User: A tryptophan, one helical turn from a glutamate, marks the site I am studying on a DUF4325 domain-containing protein from a Deltaproteobacteria bacterium.

The target is: MARRARIWTWDRGNRLLDMDGPAALLAPVLETVLNGGLWREFKKFPSDTLNRLLPRVAVPSNIRRLVEIWIEEHQRAAA

The starting nanobody is: QVQLVESGGGLVQSGDSLRLSCTASGRTSDILLMGWYRQAPGKRRELVADIFPGDLINYADSVKGRFTISRDNTKDTVYLQMNSLKPEDTAVYYCNARVSSGTGKYWGKGTQVTVSS

Structure prediction before any mutation:
């Protein structure tokens, strides 16, 4: 399995997640990470995964803007 | 609005160090993140480093291990410690701030860094 990361959140504990997996499974985890300010966990998400998930998470506009800037700075060409 | 003032640029020899400073003023509570960009003649302005909330830091690959971004207690001033400088680091270095509105970017006037061989 190419891209797995162990993500911790207070409500789910440590989970090994497939970064290419379904948005329905990943988006709730990312939402918790972002709204909880878990920046060490946030950085474990690849930028293409973040871009795919961002439309499906409910976060304040300032948080959304920060993630967009992070994606811009880490985005690989053509991916 | 936000004003950004850089200082610390200059002419140095290869292998030397410099420390740049940038202080923000005005509506600094609107700032989401601050960072450093640089532009060499004939090249596009490129990210050098920026510092996100929670001290999450992003560096360009070309400067990793040599440059360190930091900020003071007030978070209105950021620093760029530049070690092991190379002629390829010669550029105008710009301080940048991104603000809570999705379109807001502010730039300093820039400070010249010149590294001679």
């Amino acid at each position: 399995m190419a891209r797995r990361a162990r993500i911790w959140t207070w409500d789910r504990g440590n989970r090994l997640l497939d970064m290419d997996g379904p948005a329905a499974l990943l988006a709730p985890v990312l939402e918790t990470v972002l709204n909880g300010g878990l920046w060490r966990e946030f950085k474990k998400f690849p930028s293409d995964t973040l871009n795919r998930l961002l439309p499906r998470v409910a976060v304040p506009s300032n948080i959304r803007r920060l993630v967009e800037i992070w994606i811009e700075e880490h985005q690989r060409a053509a991916a | 609005q936000v004003q950004l003032v850089e200082s610390g640029g200059g002419l140095v020899q290869s292998g030397d160090s410099l420390r740049l400073s940038c202080t923000a003023s005005g509506r600094t509570s609107d700032i989401l993140l601050m960072g450093w960009y640089r532009q060499a003649p004939g090249k596009r302005r490129e990210l050098v480093a920026d510092i996100f909330p929670g001290d999450l830091i992003n560096y360009a690959d070309s400067v990793k291990g040599r440059f360190t971004i930091s900020r003071d207690n007030t978070k209105d001033t950021v620093y760029l410690q530049m070690n092991s400088l190379k002629p390829e680091d010669t550029a105008v270095y710009y301080c940048n701030a991104r603000v809570s509105s999705g379109t807001g970017k502010y730039w300093g006037k820039g400070t010249q860094v010149t590294v001679s061989s």

Advisor: All structures and effects on binding here are computed rather than measured, reflecting how a structure prediction model judges the interface. Each round modifies the best design so far, the parent sequence.

User: What do D50H and R98Q do?

Advisor: Binder D50 and R98 sit near like charges, target E73 and R65 respectively, and R98 touches target I69. The modelled interaction is essentially unchanged, so the parent sequence stays. H50 hydrogen-bonds to E73 and Q98 keeps I69, but contacts lost elsewhere may cancel any gain.

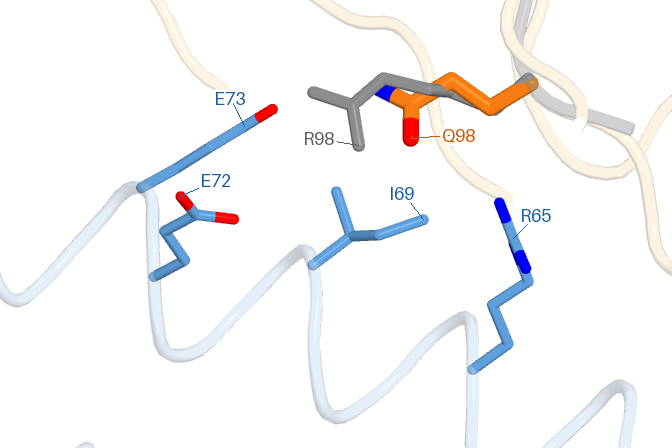
R98Q near target R65 and I69, with the old side chain gray, the new orange and target residues blue. Here and below, any dashes link polar atoms that lie close in one sampled model; a bond that most other predictions lack is treated as absent in the text.

User: And N58L with V99T?

Advisor: N58 hydrogen-bonds to target E73 and H74, while V99 has no steady partner. The modelled interaction gets stronger, and both substitutions carry forward. L58 rests against target E73, H74 and A77, and binder framework residues Y37 and L47 gain contacts. Since T99 stays unengaged, leucine's nonpolar packing is the likelier cause.

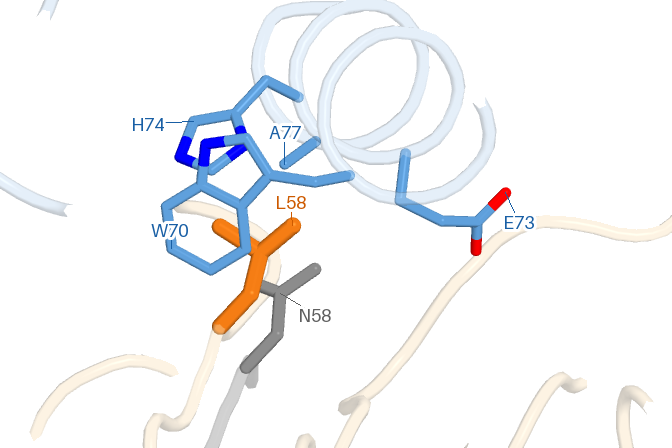
N58L beside target E73, H74 and A77.

User: What about G54A, L58R, Y59F and G104V?

Advisor: Besides L58's packing, G54 grazes target W39, Y59 grazes target A77, and G104 is free. The calculation strongly disfavors the set. No reliable pose emerges, so the cause is unclear.

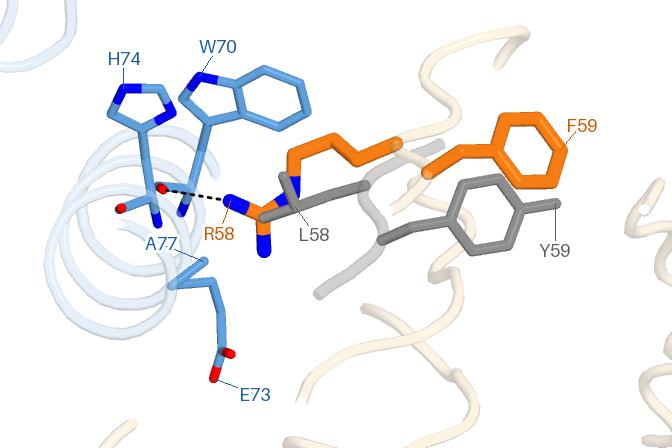
L58R and Y59F with target W70, E73, H74 and A77.

User: How do P53T, L58N, T103S and K105D fare?

Advisor: P53 lies against target W39 and L66, L58 against the E73 helix, and K105 near target R76; T103 is free. The modelled interaction gets weaker. N58 hydrogen-bonds to target E73, but T53 only brushes L66 and the recent framework contacts vanish, suggesting that packing matters more than that bond.

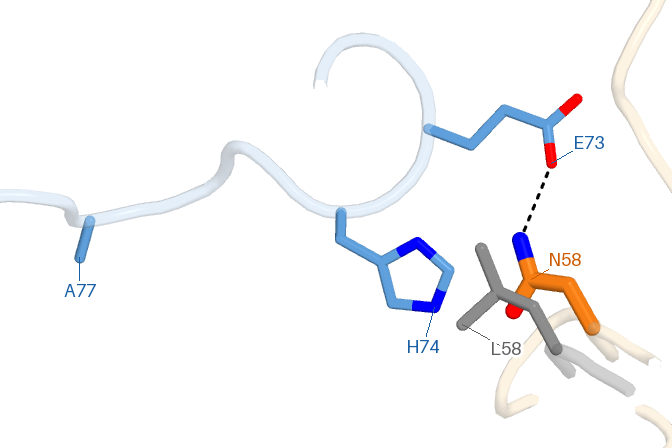
L58N beside target E73, H74 and A77.

User: What happens with L32P, P53V, R98Q and G104Q?

Advisor: L32 touches target R65, P53 meets W39 and L66, and R98 now forms salt bridges with target E72 and E73; G104 is free. The modelled interaction gets much weaker, with no dependable pose. Losing the bridges or distorting CDR1 with proline could contribute.

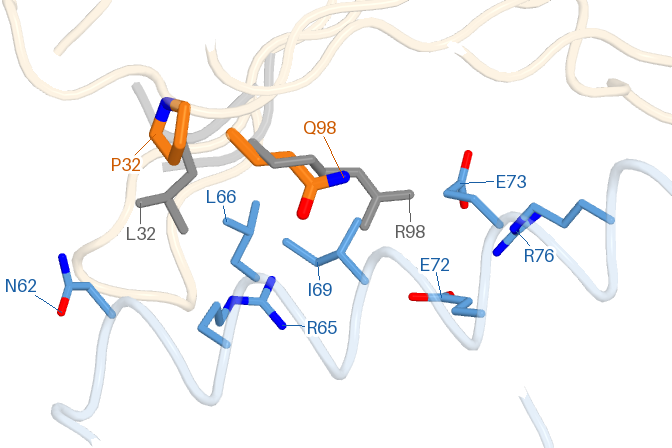
R98Q and L32P laid onto the earlier pose, near target R65, E72 and E73.

User: And G54N with S100Q?

Advisor: G54 skims target W39, and S100 has no steady contact. The pair is disfavored by the calculation. N54 settles against W39 as binder P53 loses it, and Q100 only brushes target S61, N62 and R65. These contacts do not clearly explain the decline.

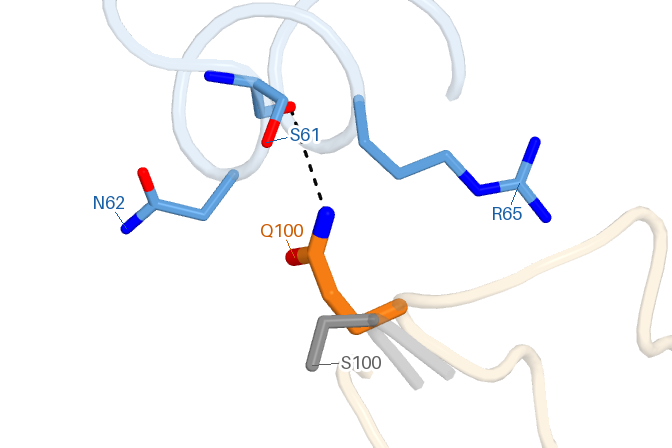
S100Q near target S61, N62 and R65.

User: What of I31L, P53T, L58N and G102S?

Advisor: I31 and G102 are unengaged, whereas P53 covers target W39 and L66, and L58 covers E73, H74 and A77. The modelled interaction weakens. New hydrogen bonds reach target H74, R65 and K43, but apparently cannot replace lost packing, including that of binder L33 and L47.

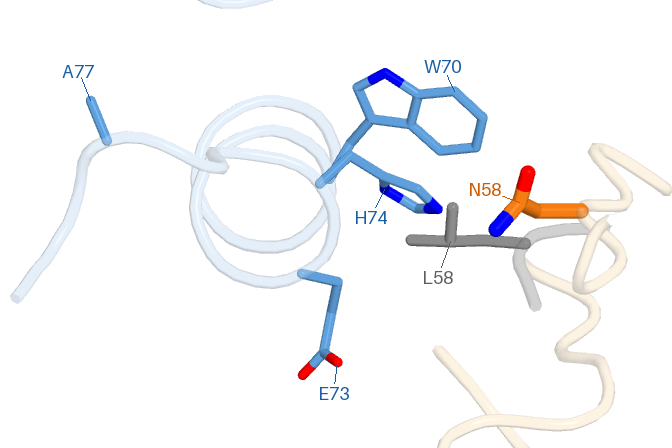
L58N among target W70, E73, H74 and A77.

User: Suppose the substitutions are L32F, F52G, L58F and Y59W?

Advisor: F52 spans target L66, I69, W70 and E73, with the other three along the same helix. This round is heavily disfavored and yields no trustworthy pose. Removing the central aromatic ring plausibly leaves a cavity, though its effect is not isolated.

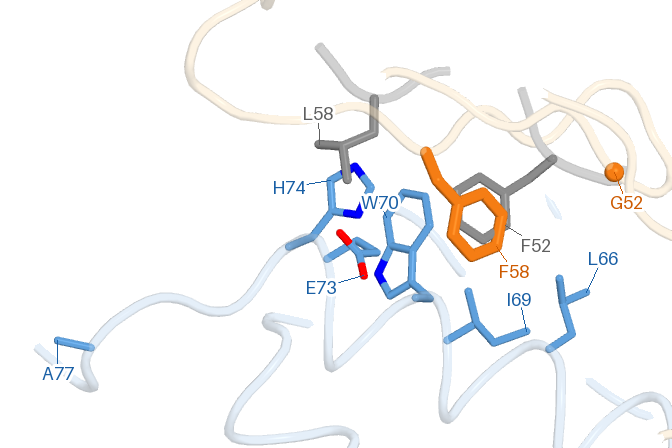
L58F and F52G with target L66, I69, W70 and H74.

User: What about L56A and Y59D?

Advisor: L56 nestles among target F42, K43 and W70, while Y59 grazes A77. The modelled interaction becomes far weaker. A56 scarcely reaches target W39 and K43, and D59 has no steady partner. Alanine is probably too short for this aromatic patch.

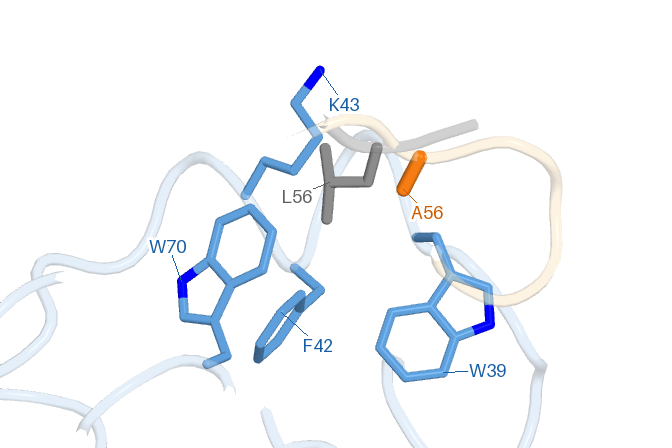
L56A beside target W39, F42, K43 and W70.

User: And D50H, P53M, L56E and T99E?

Advisor: D50 touches target E73, P53 and L56 cover the patch around target W39 and W70, and T99 is free. The calculation strongly disfavors this combination and cannot place it reliably. Burying a charge at binder position 56 is one plausible cost.

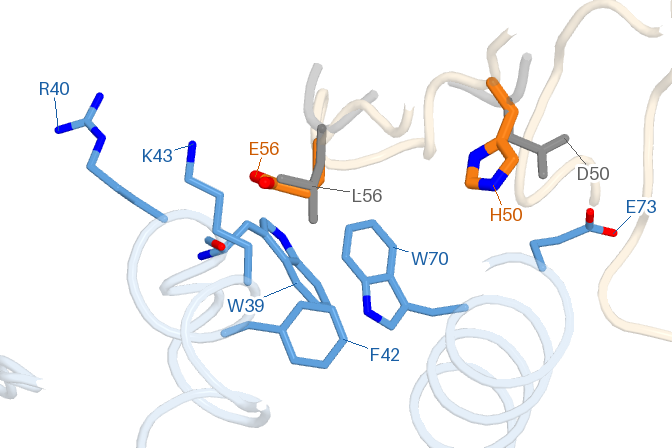
L56E and D50H with target F42, K43, W70 and E73.

User: How about L58Y, R98K, T99Y and G104Y?

Advisor: L58 meets target E73, H74 and A77, and R98 bridges E72 and E73; the others are free. A much weaker modelled interaction results. Y58 keeps only H74 and K98 only E73, so tyrosine may fit poorly and lysine may lack arginine's spread.

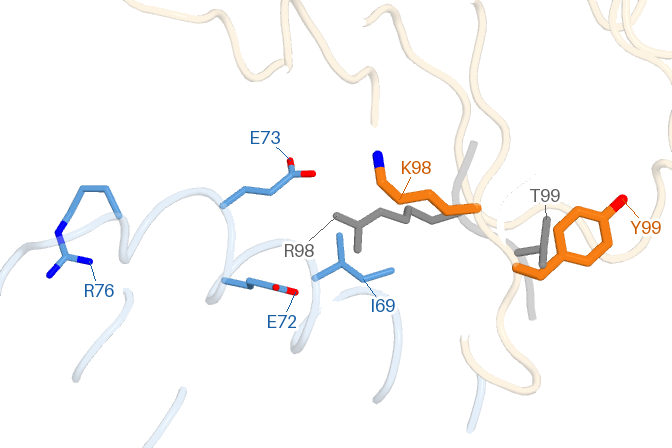
R98K and T99Y near target I69, E72, E73 and R76.

User: What do P53T and L58N do by themselves?

Advisor: They replace the residues covering target W39, L66, E73, H74 and A77. The pair is disfavored. T53 just reaches L66, N58 lies against target W70 and H74, and binder L47 loses target R76 and A77. That L47 loss accompanies every return to asparagine, pointing toward position 58.

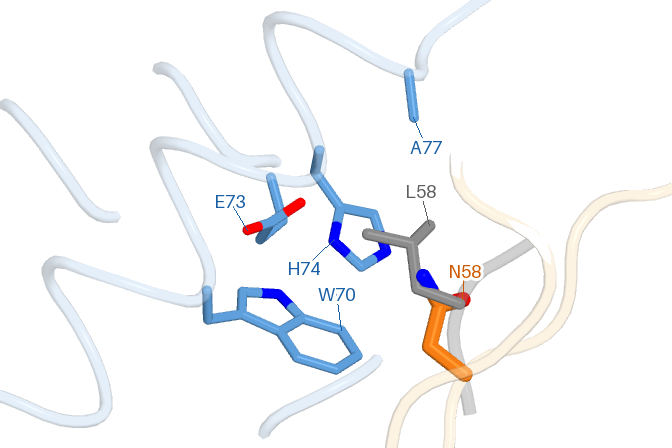
L58N facing target W70, E73, H74 and A77.

User: And L33M, D50E, F52N and L56M?

Advisor: L33 touches target I69, D50 touches E73, and F52 and L56 share target W70. The modelled interaction weakens sharply, leaving no credible pose. Polar asparagine probably cannot replace F52 on this hydrophobic surface, although the other substitutions may contribute.

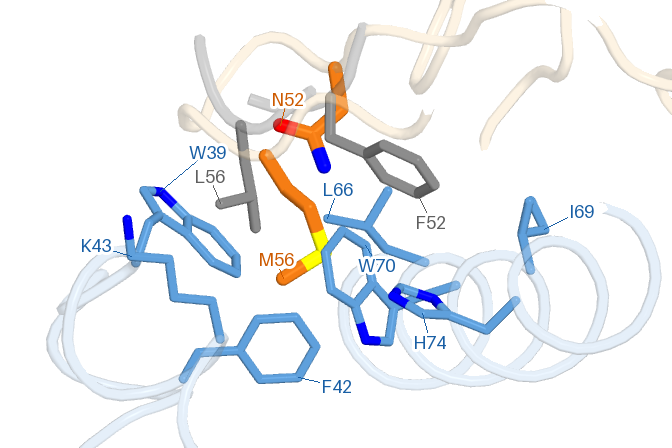
L56M and F52N laid onto the earlier pose, near target F42, L66 and W70.

User: What follows from D50H, G54F, L58Y and R98M?

Advisor: D50, L58 and R98 all contact target E73, and G54 skims W39. The set is strongly disfavored, its placement uncertain. Methionine cannot form R98's salt bridges, which may be part of the reason.

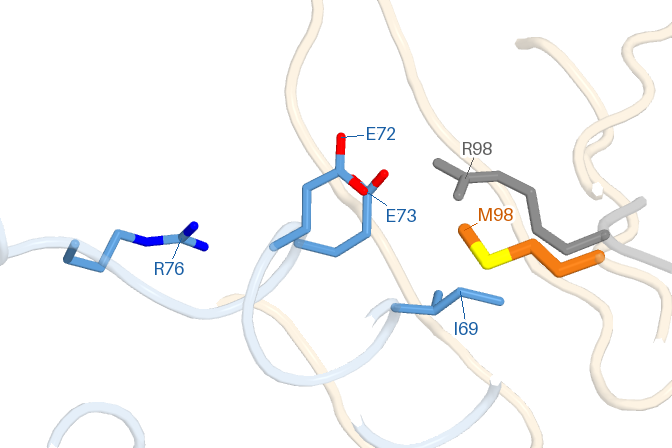
R98M near target I69, E72, E73 and R76.

User: What about D55G, L58E, S100A and T103R?

Advisor: Only L58 has steady contacts, with target E73, H74 and A77. The modelled interaction gets far weaker, and no pose is convincing. A glutamate beside E73 would plausibly be repelled.

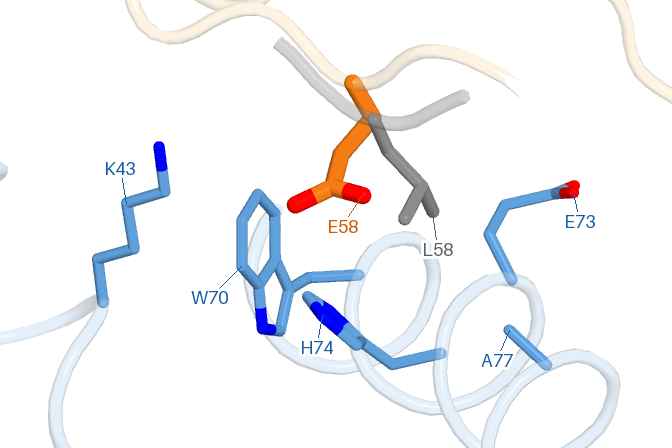
L58E with target K43, W70, E73 and H74.

User: And L58H with R98K?

Advisor: L58 reaches target E73, H74 and A77, while R98 pairs with target E72 and E73. The calculation disfavors the change. H58 loses A77, K98 retains only target I69, and framework contacts drop away, so either substitution could be responsible.

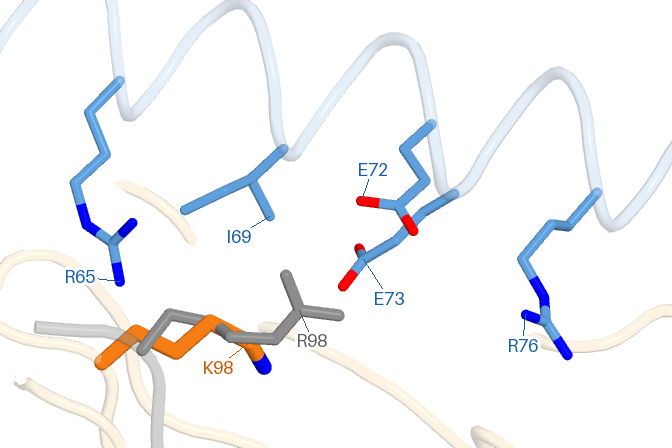
R98K among target R65, I69, E72 and E73.

User: How do G54N, L58I, S100Q and K105R fare?

Advisor: In the parent sequence, still that of round two, G54 grazes target W39, L58 lies on the E73 helix, S100 is free and K105 is near target R76. The modelled interaction gets stronger, and all four carry forward. N54 meets target W39, I58 meets W70, E73 and H74, Q100 meets N62, and R105 forms a salt bridge with E73. Because G54N and S100Q were disfavored as a pair, I58 or R105 probably tips the balance.

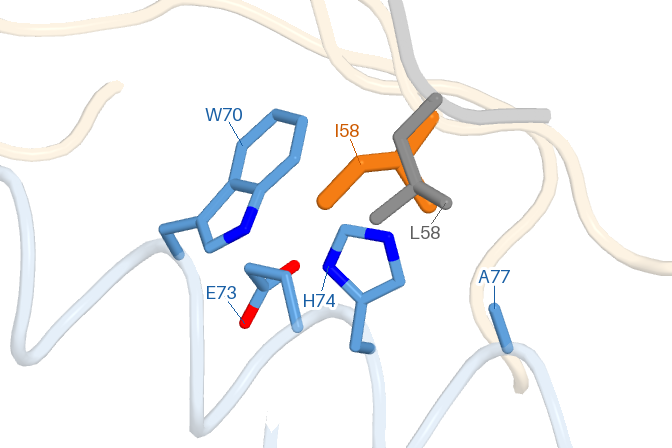
L58I beside target W70, E73, H74 and A77.

User: What about P53T, I58L, G102H and T103S?

Advisor: P53 now only brushes target L66, I58 covers W70, E73 and H74, and G102 and T103 skim target R65. The calculation favors this set, which becomes the parent sequence. L58 keeps isoleucine's partners, H102 makes a backbone hydrogen bond with R65, and binder L32, L33 and N54 gain packing, perhaps reflecting a closer overall fit. T53 is evidently tolerated here.

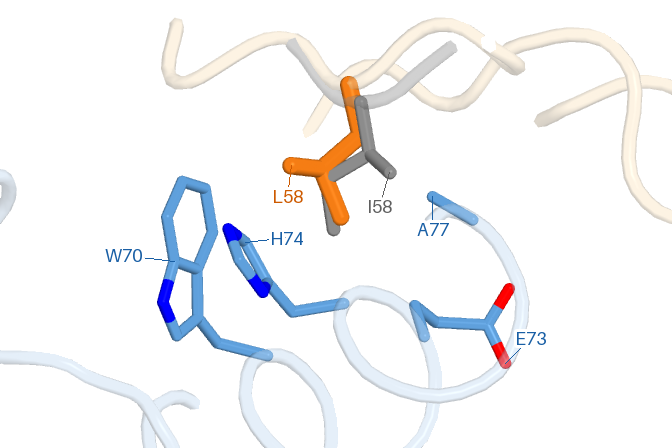
I58L beside target W70, E73, H74 and A77.

User: Which design is best overall, and what does this target want?

Advisor: That latest design, with a modelled interaction far stronger than at the start: QVQLVESGGGLVQSGDSLRLSCTASGRTSDILLMGWYRQAPGKRRELVADIFTNDLILYADSVKGRFTISRDNTKDTVYLQMNSLKPEDTAVYYCNARTQSHSGRYWGKGTQVTVSS

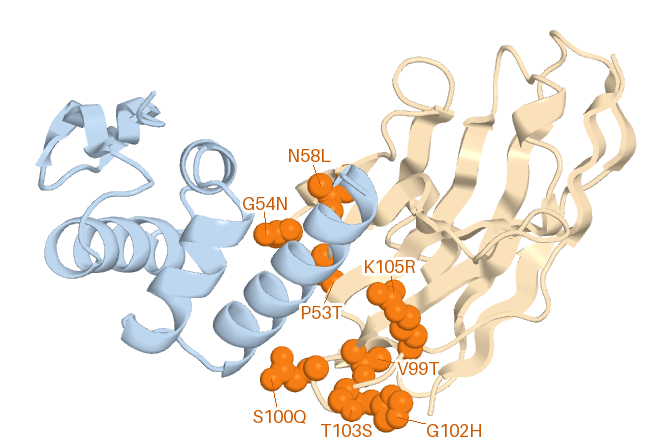
The final complex, target pale blue and binder pale orange, with side chains that differ from the start as orange spheres.

The predictions favor a hydrophobic center: aromatic F52 over target L66, I69 and W70, L56 against target F42 and W70, and leucine or isoleucine at binder position 58 beside target E73 and H74. Binder L32, L33 and L47 extend that packing along the helix.

Around it, they favor arginines at binder positions 98 and 105 for the target's acidic E72 and E73 patch, a hydrogen bond from binder Y37 to E73, and backbone hydrogen bonds between CDR3 and target R65.

They disfavor designs that shrink F52 or L56, put polar, charged or aromatic residues at position 58, or replace R98 once its salt bridges form. Since the substitutions come in groups, these preferences for individual positions remain inferences.